# Substitutions in an antibody Fv against MoaD

The target was the MoaD protein of Pedobacter: MKVEILLFGRLTEILGSTHLLLEGLADTNAVCCHLEEQFPDLKQVKYKVAVDQLIIHGNKRLTDGMTVALMPPFSGG

The starting Fv, numbered sequentially along each chain, was: VH: QVQLQESGPGLVKPSETLSLTCTVSGFSLIFDHLHWVRQAPGKGLEWLGVIEGFGGTHYNTPFTSRLTISVDTSKNQFSLKLSSVTAADTAVYYCARGSPGYKMHWGQGTLVTVSS VL: EIVLTQSPDFQSVTPKEKVTITCRASQSVGELLHWYQQKPDQSPKLLIKHASELASGIPSRFSGSGSGTDFTLTINSLEAEDAATYYCQQNRLLPETFGQGTKLEIK

Folding the sequences together gives this model.
């Protein structure tokens, strides 16, 4: 099961890309933990998580082909 | 249905600024990476840069001093300005949508010729 | 920056033959490599995403394979409408880059 990761703002600088492809991760908490483990500077940045263009506030289970976005906090929108 | 359409002058004089606008329909720009790509006559594709719906930009290294990409989400538009152009900037310019991270939607392209 | 080198630059082929185009990356891009078709006077069209996933509406005679640095686009049983230039593209690292292109012509 593969999940596409979109990165925005300062997160692109930290991770070195606008786009990642990850596999073997069951939910959004697992994605965030995996990325924070590989890129410790990510722990120093506040960010929001969206799944298929919808902001989430808890842990969301992932299925194949879903897109997860990590983005800086923003007002408006 | 997602559509992208480039617009702007087809002829620009050397040393002036090339200015193009891409009008996007069929989706909101907020969660997208929006790209400019160009192709000189008879040559391959050249990535120029990307803008996020919230305004963050990343430019290809040769263009960092001359290129500005901007977005107006209220109009579903993003724009390219390339200053101090020369004949080497003659190309077809494409806008493209890069969400979810690959360019699945492209504009039809617009030829810009740099000539006196 | 990641350089993508395609092979061959040009190939003249007979309909119904199998065509193989390769793309080699100067450093690993994982599976973040994509293939585009561009017909004369048209914009590029996505064929394959993430090395091997066929894009929506693309005929099954197109397929992709590879990971890391070595990638292949295959056209099984070439059709006349497949005459075009093919580009690989990576988005693993900024700046994004394209291969130099492979032009296919019909004999």
């Amino acid at each position: 099961m593969k999940v596409e990761i979109l990165l925005f703002g300062r997160l692109t600088e930290i991770l070195g890309s606008t786009h990642l492809l990850l596999e073997g991760l069951a939910d959004t908490n697992a994605v965030c933990c995996h990325l924070e483990e590989q890129f410790p500077d990510l722990k120093q940045v506040k960010y929001k998580v969206a799944v298929d263009q919808l902001i989430i506030h808890g842990n969301k289970r992932l299925t194949d082909g879903m897109t997860v976005a990590l983005m800086p906090p923003f007002s408006g929108g | 249905q997602v559509q992208l359409q480039e617009s702007g002058p087809g002829l620009v004089k050397p040393s002036e600024t090339l200015s193009l606008t891409c009008t996007v329909s069929g989706f909101s720009l907020i969660f997208d990476h929006l790209h400019w790509v160009r192709q000189a006559p008879g040559k391959g594709l050249e990535w120029l840069g990307v803008i996020e719906g919230f305004g963050g930009t990343h430019y290809n290294t040769p263009f960092t001093s001359r290129l500005t990409i901007s977005v107006d989400t209220s109009k579903n538009q993003f724009s390219l300005k390339l200053s101090s152009v020369t004949a080497a900037d003659t190309a077809v310019y494409y806008c493209a949508r890069g969400s979810p991270g690959y360019k699945m939607h492209w504009g039809q392209g617009t030829l810009v010729t740099v000539s006196s | 920056e990641i350089v993508l080198t395609q092979s061959p630059d040009f190939q003249s082929v007979t309909p119904k033959e199998k065509v193989t185009i390769t793309c080699r990356a100067s450093q690993s891009v994982g599976e973040l490599l994509h293939w585009y078709q561009q017909k004369p006077d048209q914009s590029p069209k996505l064929l394959i995403k993430h090395a091997s996933e066929l894009a929506s509406g693309i005929p099954s005679r197109f397929s992709g394979s590879g990971s890391g640095t070595d990638f292949t686009l295959t056209i099984n049983s070439l059709e006349a409408e497949d005459a075009a230039t093919y580009y690989c593209q990576q988005n693993r690292l900024l700046p994004e880059t394209f291969g130099q292109g492979t032009k296919l012509e019909i004999k």

Every structure and effect described here was computed by prediction, not measured.

## 1. Heavy-chain Gly53Leu/light-chain Ala55Val

Grafting heavy-chain Gly53Leu/light-chain Ala55Val onto the starting Fv greatly improved its predicted grip. Neither position made steady target contact, before or after. Nevertheless, heavy-chain Phe31 gained packing on target Ala69, and heavy-chain Phe54 on target Phe8 and Pro72, while heavy-chain Pro100 lost its packing on target Glu4. The benefit was probably indirect and could not be assigned to either substitution. This design became the template.

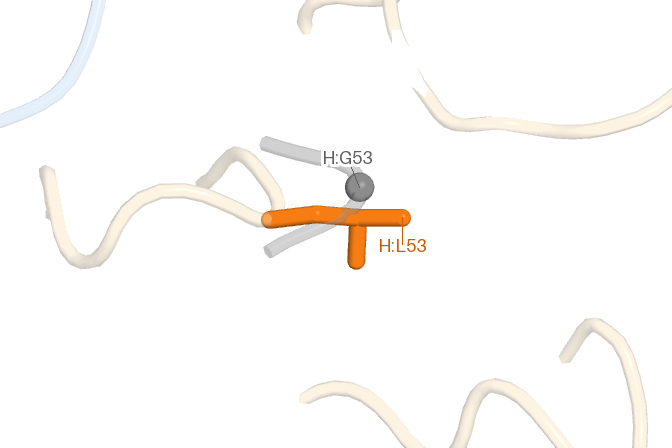
Heavy-chain Gly53Leu, old side chain gray and new orange, with no target residue (blue in other close-ups) near enough to draw. Each close-up shows one of several predicted models, with close polar atoms joined by dashes; the text counts only contacts that most of the models share.

## 2. Heavy-chain Phe31His

Introducing heavy-chain Phe31His left the template the far better predicted binder. Phenylalanine had packed against target Phe8, Ala50, Gln53, Ala69 and Met71; histidine kept only Gln53 and Met71. The smaller, polar ring apparently suited this largely hydrophobic patch poorly.

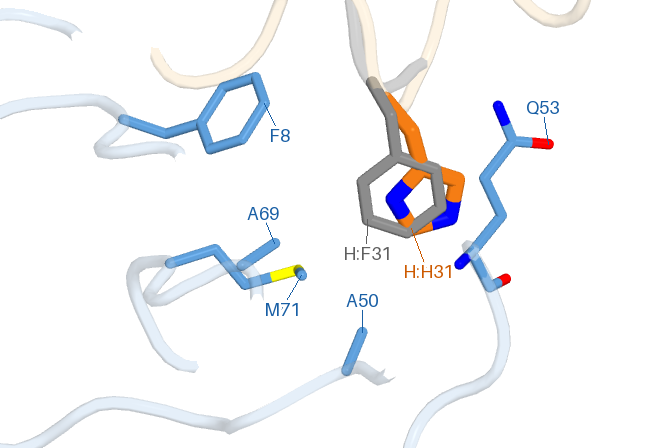
Heavy-chain Phe31His with target Phe8, Ala50, Gln53, Ala69 and Met71.

## 3. Heavy-chain Phe54Met/light-chain Asn91Asp

The heavy-chain Phe54Met/light-chain Asn91Asp design was predicted to bind far worse than the template. Methionine retained target Phe8, Met71 and Pro72 but lost Phe74, while aspartate added a hydrogen bond to target His19. Lost aromatic packing, the cost of burying a charge, or both may have been responsible.

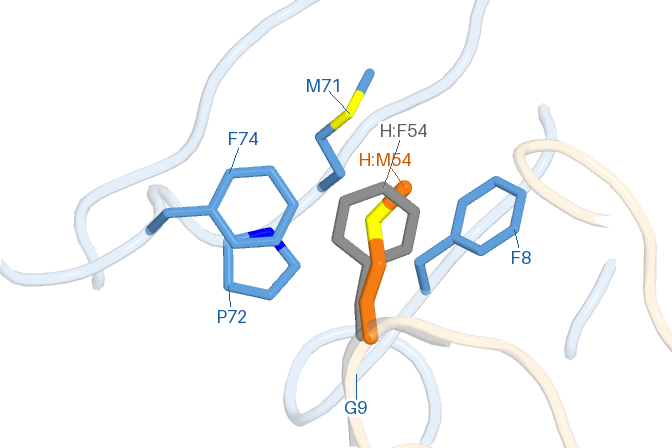
Heavy-chain Phe54Met with target Phe8, Met71, Pro72 and Phe74.

## 4. Heavy-chain Pro100Asp

Under heavy-chain Pro100Asp, computed binding was far worse. Proline had rested on target Leu6, Gln53 and Thr67. The design could not be placed reliably on the target, so repulsion between aspartate and nearby target Glu4 remained only a possible explanation.

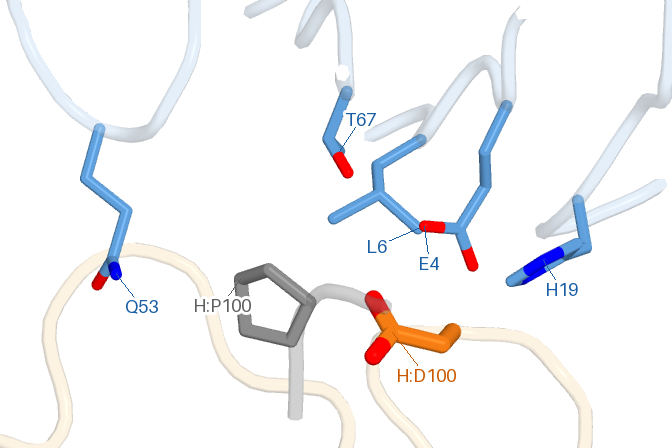
Heavy-chain Pro100Asp laid onto the template's pose, with target Glu4, Leu6, Gln53 and Thr67.

## 5. Heavy-chain Gly98Leu

Adding heavy-chain Gly98Leu to the template tightened its predicted grip. Glycine had made no steady target contact, whereas leucine lay against target His19, probably filling unused space beside the ring. This design became the template, carrying both substitutions from design 1 with it.

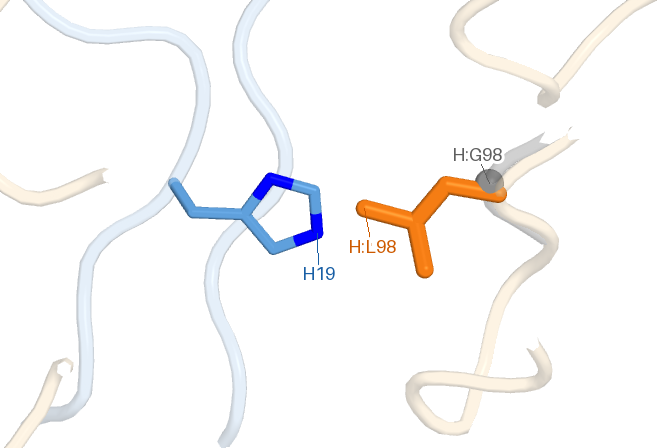
Heavy-chain Gly98Leu with target His19.

## 6. Heavy-chain Pro100Gly

With heavy-chain Pro100Gly introduced, the design fell far short of the template in predicted binding. Proline's packing on target Leu6, Gln53 and Thr67 gave way to glancing contacts, and heavy-chain Phe31 lost target Phe8 and Ala69. The proline ring probably supplied both a packing surface and loop rigidity.

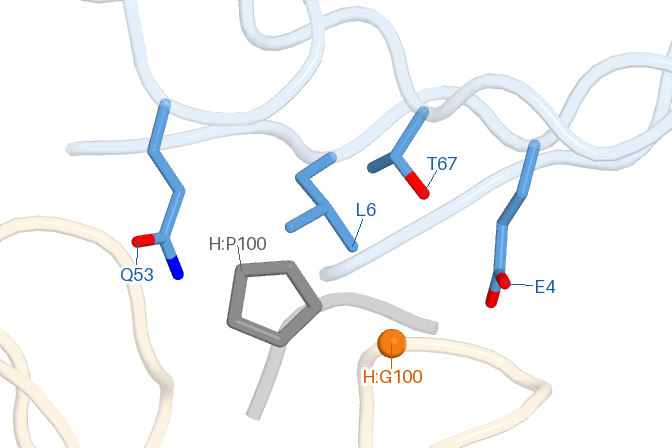
Heavy-chain Pro100Gly with target Glu4, Leu6, Gln53 and Thr67.

## 7. Light-chain Leu93Gly

The light-chain Leu93Gly design was about as good a predicted binder as the template. Both residues only grazed target Gly16, suggesting that the side chain contributed little. Light-chain Leu94 lost its backbone hydrogen bond to target Gly16 without evident cost. The template was retained.

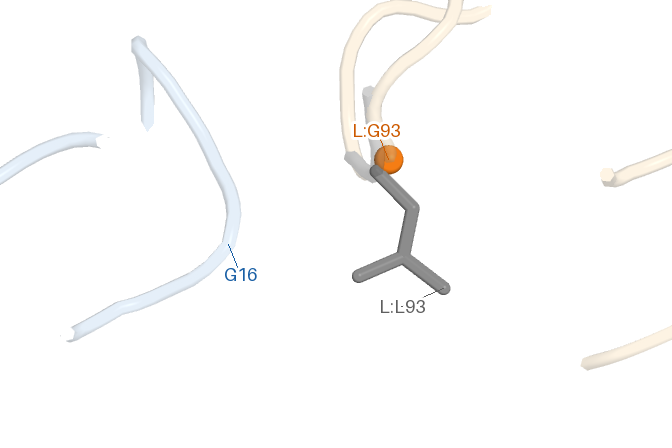
Light-chain Leu93Gly with target Gly16.

## 8. Light-chain Asn91Leu

Under light-chain Asn91Leu, modelled binding was much weaker. The backbone hydrogen bond to target Ser17 survived, but heavy-chain contacts shifted: Phe31 lost target Phe8 and Ala69, His58 lost packing on target Thr12, and Tyr102 gained target Leu6, Gln53 and Thr67. Leucine may have disturbed how the loops sat together.

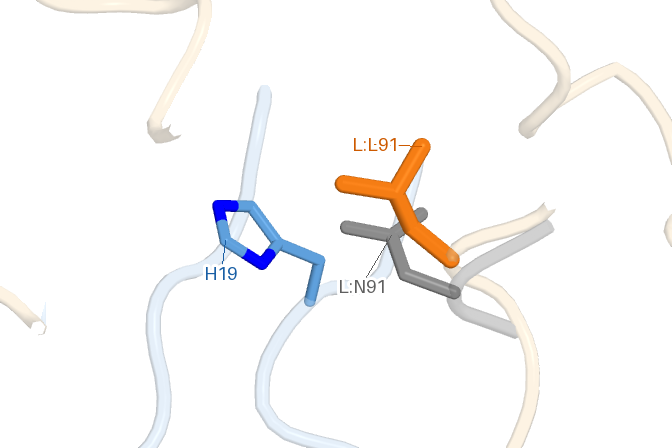
Light-chain Asn91Leu with target His19.

## 9. Heavy-chain Asp32Leu/Pro100Tyr

Grafting heavy-chain Asp32Leu/Pro100Tyr onto the template greatly loosened its predicted grip. Position 32 still only brushed target Phe8. The new tyrosine scarcely reached target Glu4, leaving proline's former contacts to heavy-chain Tyr102, and heavy-chain Phe31, His58 and Leu98 each lost packing. Tyrosine may have been too bulky, although its effect was not isolated.

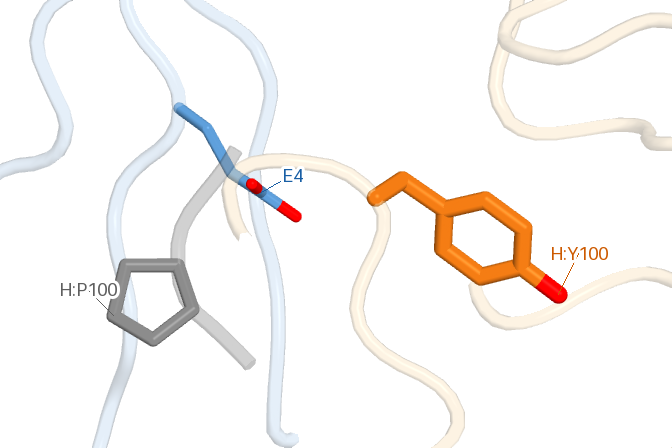
Heavy-chain Pro100Tyr with target Glu4, the template laid onto the new pose.

## 10. Heavy-chain Gly55Asp/light-chain Glu31Arg

Introducing heavy-chain Gly55Asp/light-chain Glu31Arg left the template much the stronger predicted binder. Glycine had skimmed target Gly9, and glutamate had formed a salt bridge with target Lys2, though close to target Glu23. No dependable binding arrangement emerged. Arginine may have repelled the lysine, or aspartate may have strained a loop that needed glycine.

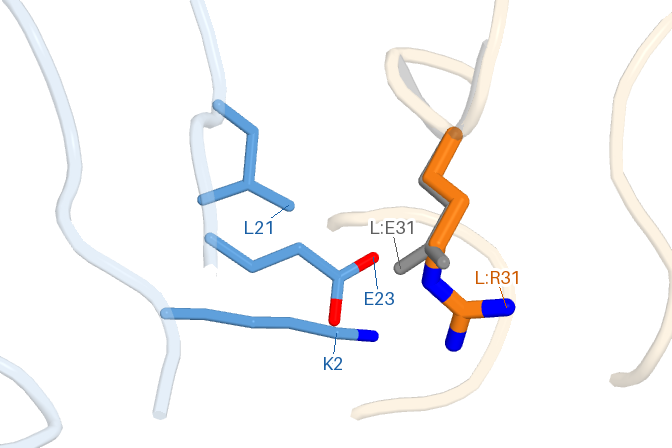
Light-chain Glu31Arg laid onto the template's pose, with target Lys2, Leu21 and Glu23.

## 11. Heavy-chain Gly101Ile

The heavy-chain Gly101Ile design was computed to bind far worse than the template. Glycine's backbone hydrogen bond to target Glu4 was replaced by packing on target Glu4, Leu6 and Thr67, while heavy-chain Phe31 and His58 lost packing. The branched side chain seemingly made local contacts at the expense of the wider fit.

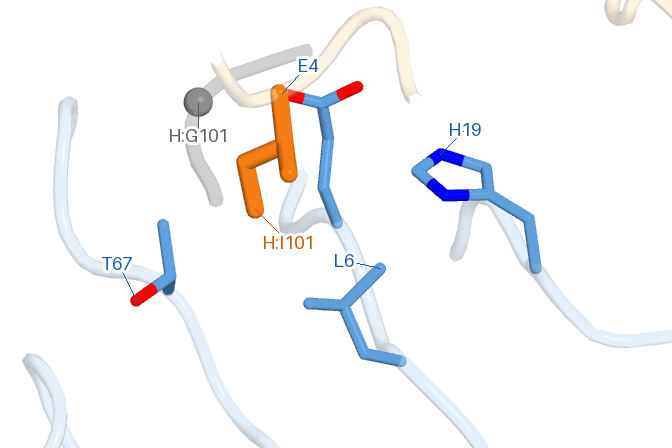
Heavy-chain Gly101Ile with target Glu4, Leu6, His19 and Thr67.

## 12. Light-chain Arg92His/Leu93Ile

Under light-chain Arg92His/Leu93Ile, predicted binding was essentially unaffected. Histidine lost arginine's packing on target Leu20 but kept the hydrogen bond to target Ser17, a backbone interaction that different residues can supply. Position 93 remained in marginal contact with target Gly16. Neither substitution was carried forward.

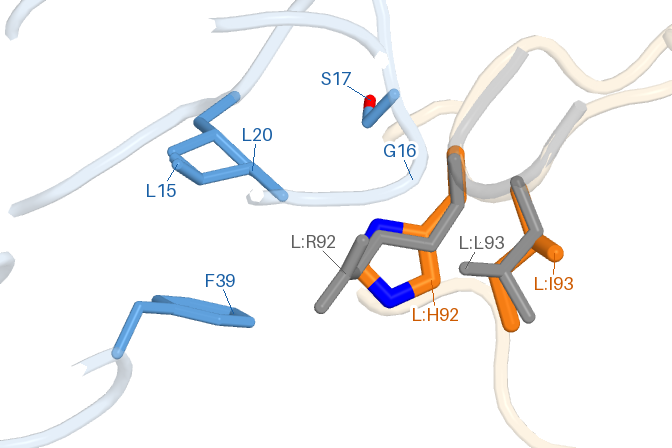
Light-chain Arg92His/Leu93Ile with target Gly16, Ser17 and Leu20.

## 13. Heavy-chain Asp32Asn/light-chain Leu94Trp

Adding heavy-chain Asp32Asn/light-chain Leu94Trp loosened the template's predicted grip. Asparagine, like aspartate, hardly met target Phe8. Tryptophan kept leucine's packing on target Gly16, Ser17 and Thr18 and reached Thr12, but lost the backbone hydrogen bond to Gly16. Heavy-chain His58 and Leu98 also lost packing. Crowding by tryptophan was plausible, but either substitution could have contributed.

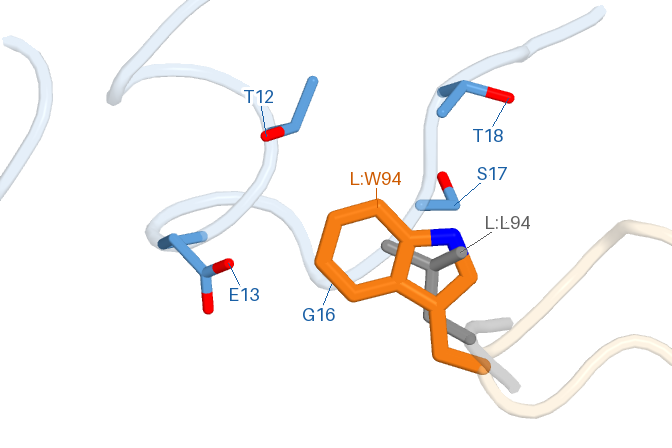
Light-chain Leu94Trp with target Thr12, Gly16, Ser17 and Thr18.

## 14. Heavy-chain Phe54Asp

With heavy-chain Phe54Asp introduced, the design trailed the template in predicted binding. Phenylalanine had covered target Phe8, Met71, Pro72 and Phe74; aspartate held no steady contact, and heavy-chain Phe31 also lost target Phe8. A short, charged side chain presumably had little to offer this nonpolar surface.

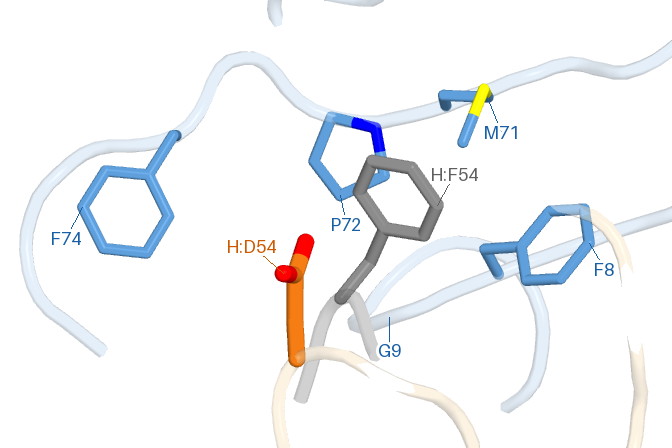
Heavy-chain Phe54Asp with target Phe8, Met71, Pro72 and Phe74.

## 15. Light-chain Leu32Ile

The light-chain Leu32Ile design was expected to bind about as well as the template. Isoleucine kept target Leu20 and added His19 and Leu21. Light-chain His50 also engaged target His19, but heavy-chain Leu98 lost it, so gains and losses may have cancelled. The template was kept.

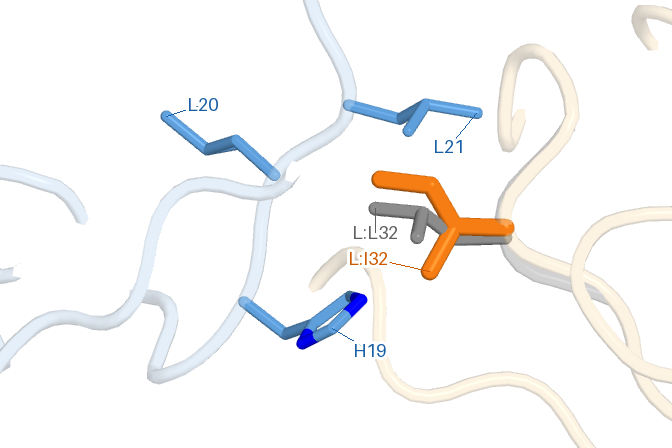
Light-chain Leu32Ile with target His19, Leu20 and Leu21.

## 16. Heavy-chain Phe31Arg/Phe54Leu

Under heavy-chain Phe31Arg/Phe54Leu, modelled binding was worse. Arginine retained target Phe8 and Met71 but lost Ala50, Gln53 and Ala69, whereas leucine preserved its predecessor's partners. Heavy-chain Pro100 also lost target Thr67. The contacts suggested that arginine fitted poorly, although the two effects were not separated.

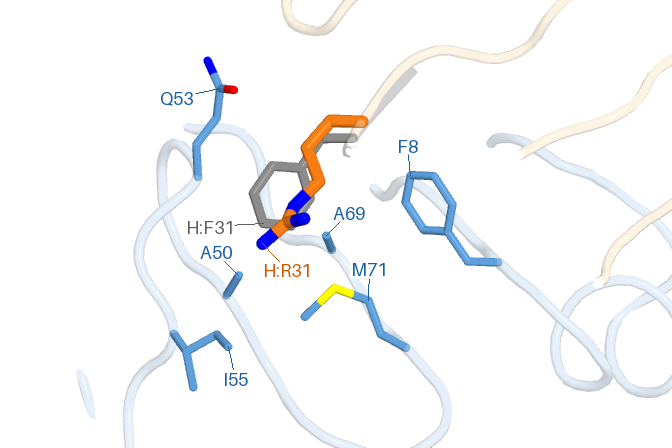
Heavy-chain Phe31Arg with target Phe8, Ala50, Gln53, Ala69 and Met71.

## What the predictions favored

The best predicted binder was design 5, which far surpassed the starting Fv and combined heavy-chain Gly53Leu/Gly98Leu with light-chain Ala55Val: VH: QVQLQESGPGLVKPSETLSLTCTVSGFSLIFDHLHWVRQAPGKGLEWLGVIELFGGTHYNTPFTSRLTISVDTSKNQFSLKLSSVTAADTAVYYCARLSPGYKMHWGQGTLVTVSS VL: EIVLTQSPDFQSVTPKEKVTITCRASQSVGELLHWYQQKPDQSPKLLIKHASELVSGIPSRFSGSGSGTDFTLTINSLEAEDAATYYCQQNRLLPETFGQGTKLEIK

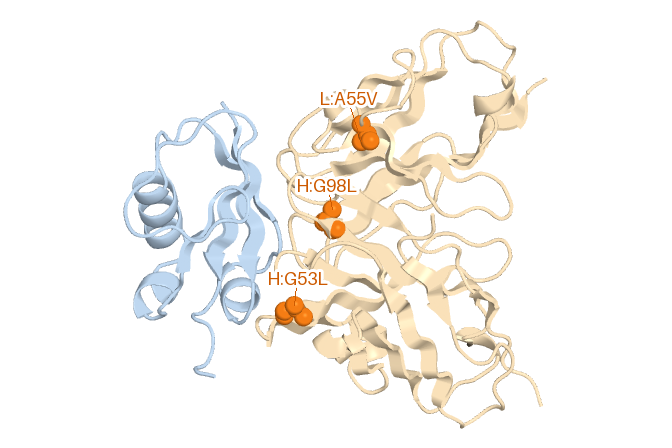
The final complex, target pale blue and binder pale orange, with side chains that differ from the start as orange spheres.

The predictions favored large hydrophobic side chains, phenylalanine among those tried, at heavy-chain 31 and 54, covering the patch around target Phe8 and Met71. In the third heavy-chain binding loop, they favored Leu98 against target His19, compact Pro100 against target Leu6, and Gly101 with its backbone bonded to target Glu4. Heavy-chain His33, Glu52 and His58 supplied hydrogen bonds but were never varied.

On the light chain, the preferred arrangement had acidic Glu31 opposite target Lys2, an aliphatic residue at 32 against target Leu20, and Asn91 and Leu94 making backbone hydrogen bonds to target Ser17 and Gly16. Light-chain positions 92 and 93 tolerated the substitutions tried.

The predictions argued against polar or charged residues on the hydrophobic patch, replacement of heavy-chain Pro100 or light-chain Asn91, and bulk at heavy-chain 101. New contacts did not ensure better predicted binding, particularly when heavy-chain Phe31 lost packing in exchange.